The binder covers a patch on a gamma-glutamylcyclotransferase family protein from Hyphomicrobiales, where strands lie beside the end of a helix and its neighboring loops. The binder is a nanobody, numbered sequentially along its chain, with binding loops called CDR1, CDR2 and CDR3. All structures and effects here are computed, not measured.

Target sequence: MPLYFAYGSNMDVAVMARQCPGATVIAPARLMGHRVFIHVSGRASVRRSPTATVYGLLWDVPLADVPALDRSEDVVGGSFTKIIQPVVKPQGTARALIYVARSLAEGTASAAYLDAMIAAAKTGGLPTPYVTGLVSLLPRASARPREGGSSPDTGMLRSGPMAGVRPRFATPFDRD

Starting nanobody: EVQLVESGGGLVQAGGSLRLSCVASGITISDRILAWYRQPPGNERDWVATIVEDRVTYADSVKGRFTVSRDNAKNTLYLQMNSLEPEDTATYYCWDFRLRIWGQGTLVTVSS

Predicted structure:
Amino acid sequence: MPLYFAYGSNMDVAVMARQCPGATVIAPARLMGHRVFIHVSGRASVRRSPTATVYGLLWDVPLADVPALDRSEDVVGGSFTKIIQPVVKPQGTARALIYVARSLAEGTASAAYLDAMIAAAKTGGLPTPYVTGLVSLLPRASARPREGGSSPDTGMLRSGPMAGVRPRFATPFDRD
Amino acid sequence: EVQLVESGGGLVQAGGSLRLSCVASGITISDRILAWYRQPPGNERDWVATIVEDRVTYADSVKGRFTVSRDNAKNTLYLQMNSLEPEDTATYYCWDFRLRIWGQGTLVTVSS
Repeated sequence: MPLYFAYGSNMDVAVMARQCPGATVIAPARLMGHRVFIHVSGRASVRRSPTATVYGLLWDVPLADVPALDRSEDVVGGSFTKIIQPVVKPQGTARALIYVARSLAEGTASAAYLDAMIAAAKTGGLPTPYVTGLVSLLPRASARPREGGSSPDTGMLRSGPMAGVRPRFATPFDRD
Repeated sequence: EVQLVESGGGLVQAGGSLRLSCVASGITISDRILAWYRQPPGNERDWVATIVEDRVTYADSVKGRFTVSRDNAKNTLYLQMNSLEPEDTATYYCWDFRLRIWGQGTLVTVSS
């Protein structure tokens, strides 16, 4: 069964359980010499950066689930391709599939996409400094030109009204 | 057969402390990604904390009050809960990311 290194939205265990029901998390892992950026497609990709490290989760994916994984990563549409790279895990290195954009053209992500990726990274136990760095990928204030700028003052505590303290990411792994 | 069994829940007054245990059998927990979740009455399960190797990441609502530790010799994950508040009332579960299994849960009730 191929190993797959997830560094974006597929760090979300609930999403992966629906897309790739046979897939299981093996370990946290690192892709050395790379950094995360937001591709013009609005999705996370990686590029070479000799002093940087990308953190993520290493999945064991059944061959039967690989077509669904390819579809979720937009390989069929041609914007992303899969490659094999070494990743570092607690007990050594492993070769894993990773999905990367075919270009280095940078863009922006929606607040919802970035929030989901950050929540998945946090609940997956990635290092706090790394998770904090992900927040810098898309300044939330620049993500929206509100409908008239009137909504912010209603909450007083803009940070808390609806968002609460829990991540938007909820687990779907309750009992079957 | 693989099992996770939570214990240590009970009734405690606000400001009190409890320590929960999650004993694993059929697996070795030393290099696992393990988490504590909780399910308040009538609500969905909420993430509490995740331990990877020796690093623990906490939900903001429990940071500074809860501590996760792992005793590999006893194959046990702990959740030390201090300064408990009524909002901490929930059934607490441990979770193994690799096997996607829950324990049976242990109920914590925090009274005012």

Each round alters the nanobody and compares the result with the parent sequence, the best design up to that point.

Q: The starting design has no reliable pose, so the partners of its CDR3 residue Arg100 are unknown. Briefly, what does Arg100Val do to predicted binding?

A: It impairs it. Valine replaces a long, charged side chain with a short, branched one, but the variant has no reliable pose either, so the cause is unclear. The parent stays.

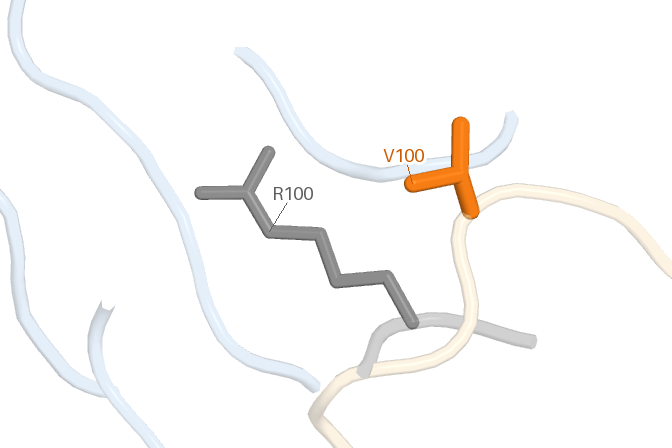
Arg100Val, with the old binder laid onto the new pose, the old side chain gray and the new one orange; target residues, blue in these close-ups, are too distant to appear. In every panel, a dashed line is a polar contact in that particular model; a bond that most other predictions lack is treated as absent in the text.

Q: Glu53 in CDR2 likewise has no known partners. Relative to the parent sequence, would Glu53Val be expected to raise or lower binding?

A: Lower it, most likely. An acid gives way to a hydrophobic group, with no trustworthy contacts to explain the result. The change is dropped.

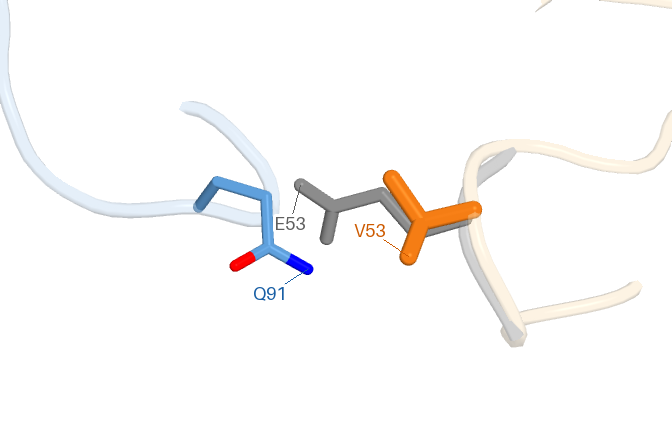
Glu53Val near target Gln91, with the old binder laid onto the new pose.

Q: Arg100Gly removes the side chain of that still unplaced arginine. Should it be considered a predicted gain-of-binding variant?

A: No, it is predicted to lose binding. Glycine may loosen CDR3, but without a settled pose that is a guess. Arginine stays.

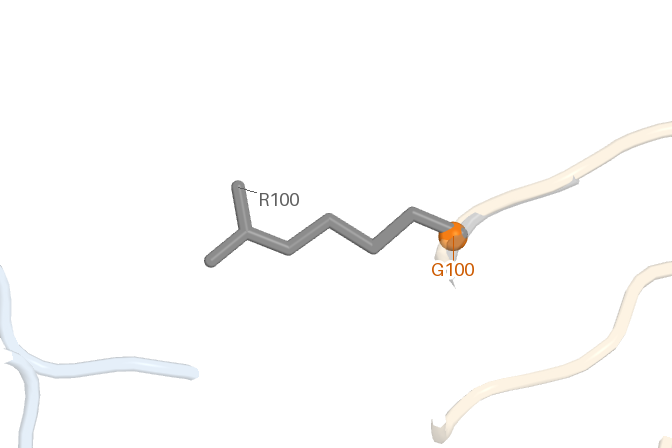
Arg100Gly, with the old binder laid onto the new pose and no target residue close enough to draw.

Q: Phe97 in CDR3 has no established contacts. Briefly, Phe97Glu and modelled binding?

A: It weakens it. A charge replaces an aromatic ring, and the pose remains too uncertain to say why that hurts. Phenylalanine is kept.

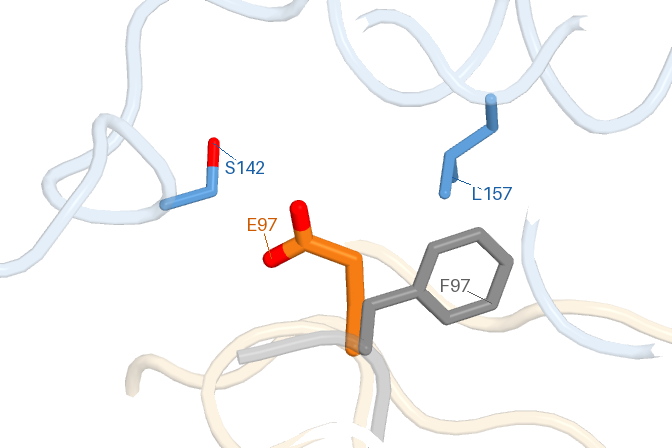
Phe97Glu near target Ser142 and Leu157, with the old binder laid onto the new pose.

Q: Ile33 in CDR1 has no established contacts either. Would Ile33Trp be expected to raise or lower binding?

A: Raise it greatly, most likely, and this becomes the parent sequence. A defined pose emerges, with Trp33 resting against target Val25, Ile26, Ala27, Pro28, Leu57 and Gly124 and hydrogen bonding to the Gly124 backbone. Tryptophan probably suits this spot because its broad ring covers hydrophobic strand residues while its ring NH can bond to a nearby carbonyl.

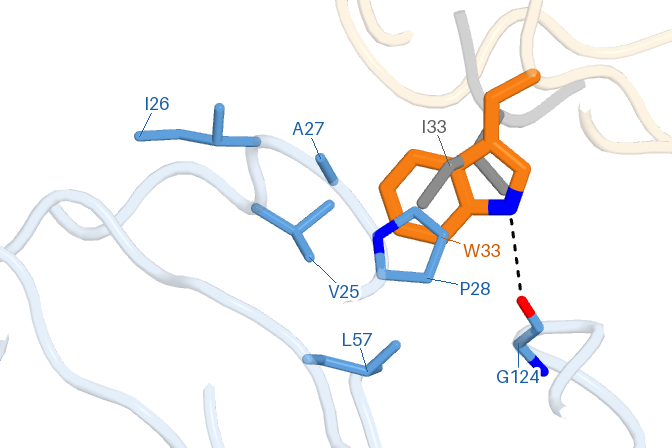
Ile33Trp with target Val25, Ile26, Ala27, Pro28, Leu57 and Gly124.

Q: In CDR2, Val52 leans on target Pro28, while Asp54 makes no lasting contact. Should Val52Phe with Asp54Ser be considered a predicted gain-of-binding variant?

A: Yes, it gains in the model, and both changes carry forward. Phe52 reaches target Pro90 as well as Pro28, while Ser54 stays clear of the target. Elsewhere, binder Trp102 meets target Pro172, and binder Arg100 loses a hydrogen bond to the backbone of target Ala23. Aromatic rings stack well on prolines, a plausible explanation, but neither change is tested alone.

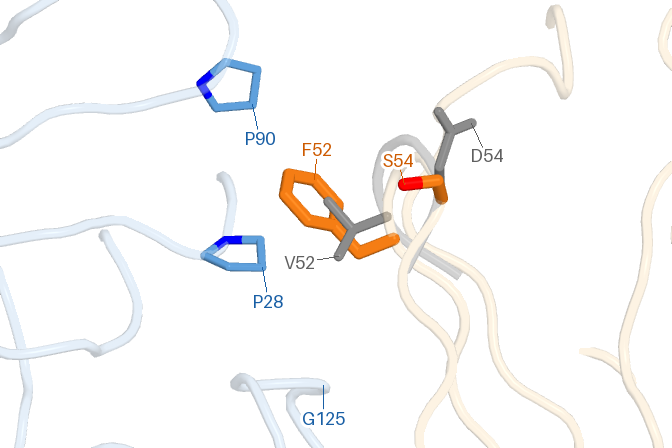
Val52Phe and Asp54Ser with target Pro28, Pro90 and Gly125.

Q: Binder Arg100 now forms a salt bridge with target Asp174. Briefly, Arg100Ser and predicted binding?

A: It impairs it severely, and arginine stays. No dependable pose remains. Serine has neither the reach nor the charge for that bridge, and the earlier losses with valine and glycine also suggest a preference for a long, basic side chain.

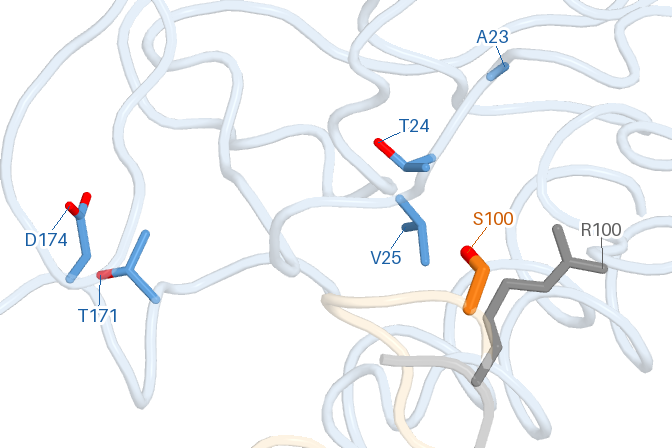
Arg100Ser with target Ala23, Thr24, Val25, Thr171 and Asp174.

Q: Binder Trp33 covers the target's hydrophobic strand patch and bonds to the Gly124 backbone. Would Trp33Tyr be expected to raise or lower binding?

A: Neither; it would likely leave binding about the same, so the parent stands. The pose shifts, and Tyr33 gives up target Ile26 and Leu57 but keeps Val25, Ala27, Pro28 and Gly124, including the hydrogen bond. A smaller ring seems sufficient if it carries a donor, here a hydroxyl.

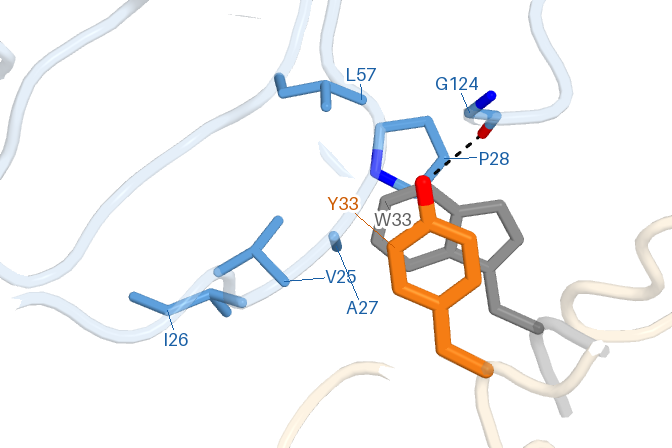
Trp33Tyr with target Val25, Ile26, Ala27, Pro28, Leu57 and Gly124.

Q: Binder Thr57 in CDR2 hydrogen bonds to the backbone of target Lys122 and lies against Gly125. Should Thr57Ala be considered a predicted gain-of-binding variant?

A: No, it loses binding in the model and is discarded. Ala57 only grazes those residues. The exposed backbone at this helix end probably needs a polar partner, which a methyl group cannot be.

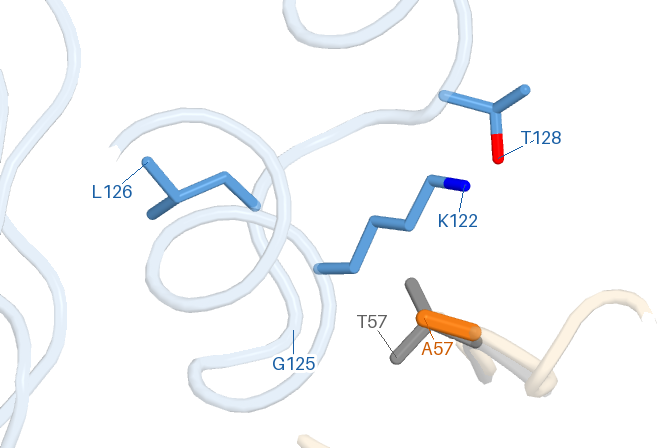
Thr57Ala with target Lys122, Gly125, Leu126 and Thr128.

Q: Binder Trp33 still spans the strand patch and bonds to target Gly124. Briefly, Trp33Phe and computed binding?

A: It impairs it, so tryptophan remains. Phe33 touches target Val25, Pro28, Leu57 and Gly124, but loses Ile26, Ala27 and the hydrogen bond. New contacts from binder Phe97 to target Val13 and from binder Arg100 to the backbone of target Pro21 do not compensate. Since tyrosine holds level and differs only by a hydroxyl, the missing donor is the likely cause.

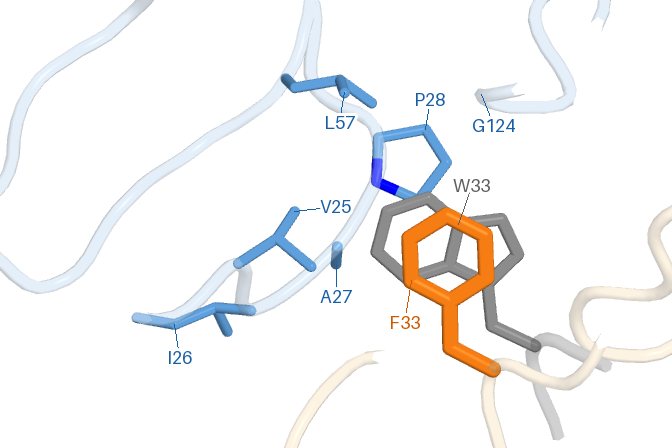
Trp33Phe with target Val25, Ile26, Ala27, Pro28, Leu57 and Gly124.

Q: Binder Thr57 retains its bond to the target's Lys122 backbone and its contact with Gly125. Would Thr57Asn be expected to raise or lower binding?

A: Raise it, most likely, and it joins the parent sequence. Asn57 hydrogen bonds to the backbones of target Lys122 and Leu126 and nestles against Lys122 and Gly125. The pose shifts, and the backbone of binder Tyr58 also bonds to Lys122. An amide can donate and accept hydrogen bonds, and it probably bridges this turn better than threonine's shorter side chain.

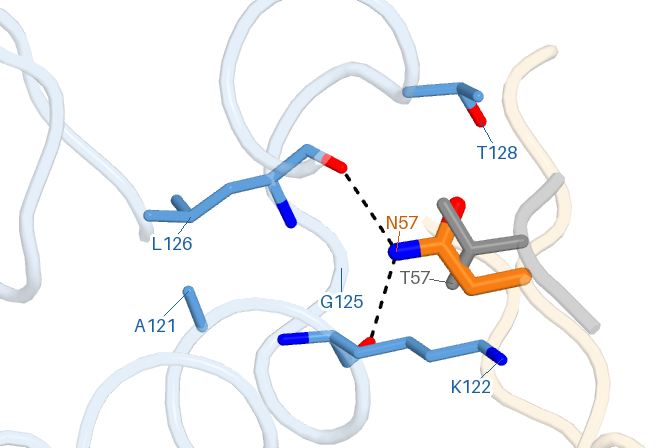
Thr57Asn with target Ala121, Lys122, Gly125, Leu126 and Thr128.

Q: Binder Thr50 in CDR2 bonds to the backbone of target Thr123 and sits against Gly125. Should Thr50Ser be considered a predicted gain-of-binding variant?

A: No, predicted binding falls sharply, and threonine is kept. The complex no longer settles into a clear pose, although serine retains the hydroxyl. Threonine's methyl may fill a tight space and hold that hydroxyl in position, but no contacts are available to confirm this.

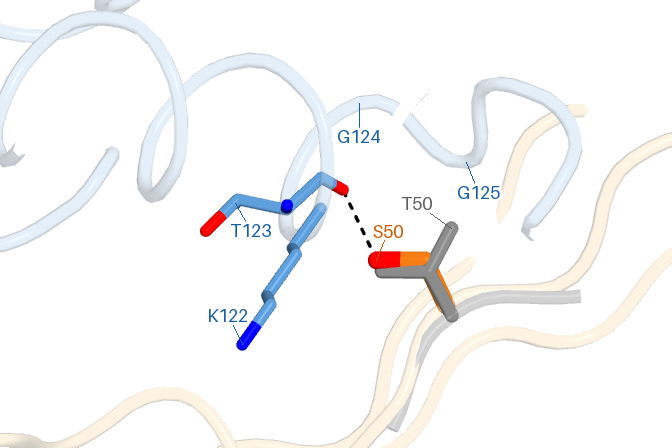
Thr50Ser with target Lys122, Thr123, Gly124 and Gly125.

Q: Binder Arg55 in CDR2 bonds to the backbone of target Gly125 and lies along Leu126 and Pro127, while Trp95 in CDR3 has no persistent target contact. Briefly, Arg55Leu with Trp95Phe and predicted binding?

A: They impair it greatly, and neither is kept. The pose moves, Leu55 merely brushes target Gly125 and Pro127, and Phe95 stays off the target. Leucine cannot replace arginine's hydrogen bond, but the smaller ring at 95 could also disturb the nanobody's own packing, so the blame cannot be divided.

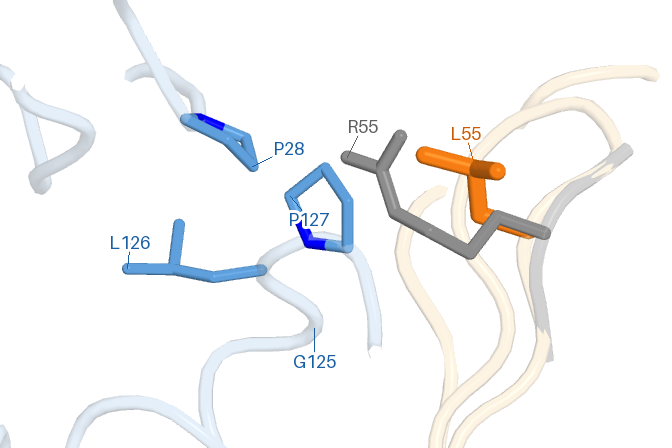
Arg55Leu with target Pro28, Gly125, Leu126 and Pro127.

Q: Binder Trp33 holds the strand patch and target Gly124, while binder Phe97 skims target Val25 and Thr123. Would Trp33Pro with Phe97Ile be expected to raise or lower binding?

A: Lower it a great deal, most likely, so the parent stands. No credible pose is found. Proline offers neither a broad ring nor a donor and may distort CDR1, though Phe97Ile could also contribute.

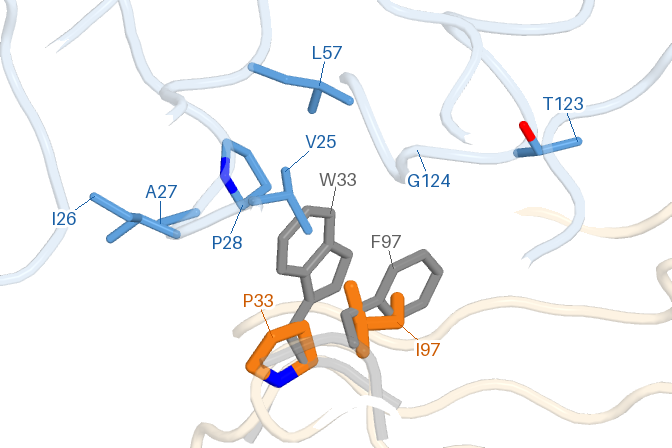
Trp33Pro and Phe97Ile, laid onto the earlier pose, with target Val25 to Pro28, Leu57, Thr123 and Gly124.

Q: Binder Thr50 contacts target Thr123 and Gly125, and Tyr58 in CDR2 bonds through its backbone to target Lys122. Should Thr50Arg with Tyr58Phe be considered a predicted gain-of-binding variant?

A: No, it loses heavily in the model and is set aside. The pose becomes uncertain. Phenylalanine could in principle keep a backbone bond, whereas arginine may be too bulky for a site where even serine fares badly. The changes are not separated, so this remains an inference.

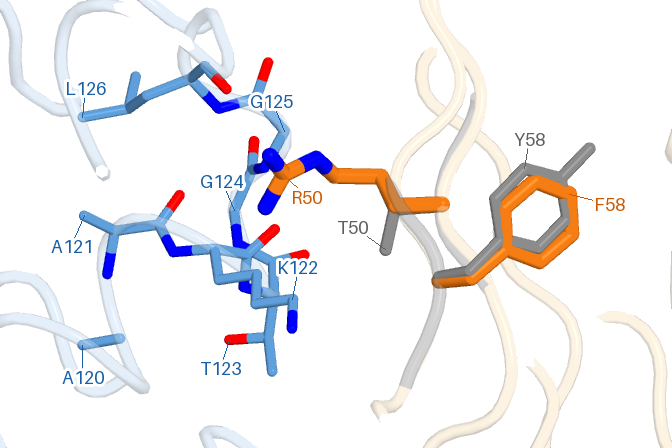
Thr50Arg and Tyr58Phe, laid onto the earlier pose, with target Ala120 to Leu126.

Q: Binder Phe52 rests on target Pro28 and Pro90, and binder Arg100 now lies against target Arg175. Briefly, Phe52Met with Arg100Lys and modelled binding?

A: They impair it, and the parent is unchanged. Met52 touches the same prolines, while Lys100 leaves Arg175 and bonds to the backbone of target Ala23. Flexible methionine may fit less snugly than a ring, or lysine may miss arginine's flat guanidinium group; the contacts do not decide between these.

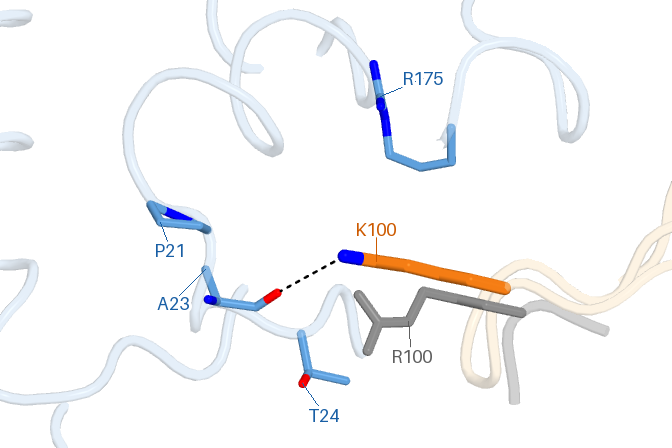
Arg100Lys with target Pro21, Ala23, Thr24 and Arg175.

Q: Binder Arg55 bonds to the target backbone at Gly125, and binder Asn57 does so at Lys122 and Leu126. Would Arg55Tyr with Asn57Asp be expected to raise or lower binding?

A: Lower it sharply, most likely, and both are rejected. No reliable pose survives. Aspartate cannot donate hydrogen bonds to backbone carbonyls and may be repelled by them, while tyrosine may fail to follow arginine's path along the loop. Either or both could be responsible.

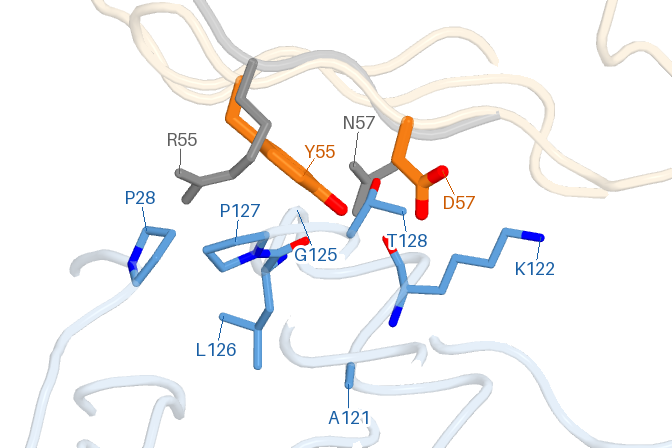
Arg55Tyr and Asn57Asp, laid onto the earlier pose, with target Pro28, Ala121, Lys122, Gly125, Leu126, Pro127 and Thr128.

The best design overall carries Ile33Trp, Val52Phe, Asp54Ser and Thr57Asn. It is predicted to bind far better than the start, with a confidently modelled interface.

Its sequence is: EVQLVESGGGLVQAGGSLRLSCVASGITISDRWLAWYRQPPGNERDWVATIFESRVNYADSVKGRFTVSRDNAKNTLYLQMNSLEPEDTATYYCWDFRLRIWGQGTLVTVSS

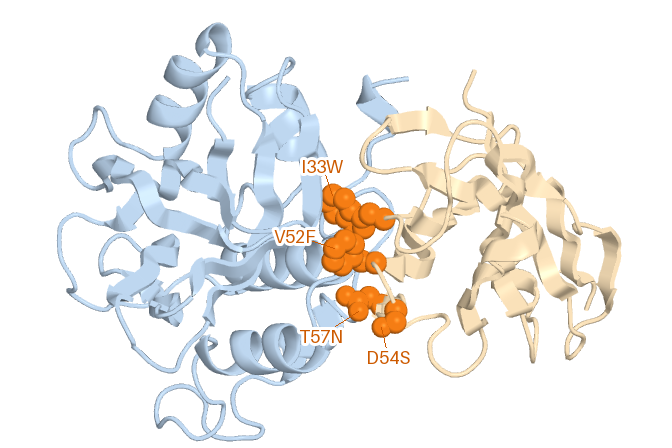
The whole final complex, with the target pale blue, the binder pale orange and the side chains that differ from the start as orange spheres.

Q: What does this target want from a binder?

A: The predictions favor an aromatic ring with a hydrogen bond donor at binder position 33, tryptophan or tyrosine, covering the target's Val25 to Pro28 stretch and bonding to Gly124. They also favor CDR2 side chains that engage the target's backbone from Lys122 to Leu126: threonine at 50, a neutral amide at 57 and, judging from paired changes only, arginine at 55. Phenylalanine at 52 appears to suit target Pro28 and Pro90, though it is never tested alone. Arginine is preferred at 100, even as its partner varies between models.

The framework adds contacts that no round tests. Binder Asp46 and Asp60 form salt bridges with target Arg166 and Lys122 respectively, binder Trp47 lies on target Lys122 and Thr123, and binder Tyr37 meets target Pro172. In CDR3, the untested Arg98 rests on target Ile26.

The predictions argue against removing the donor at 33 or 57, shortening the side chain at 100, and trimming or, less certainly, enlarging the one at 50.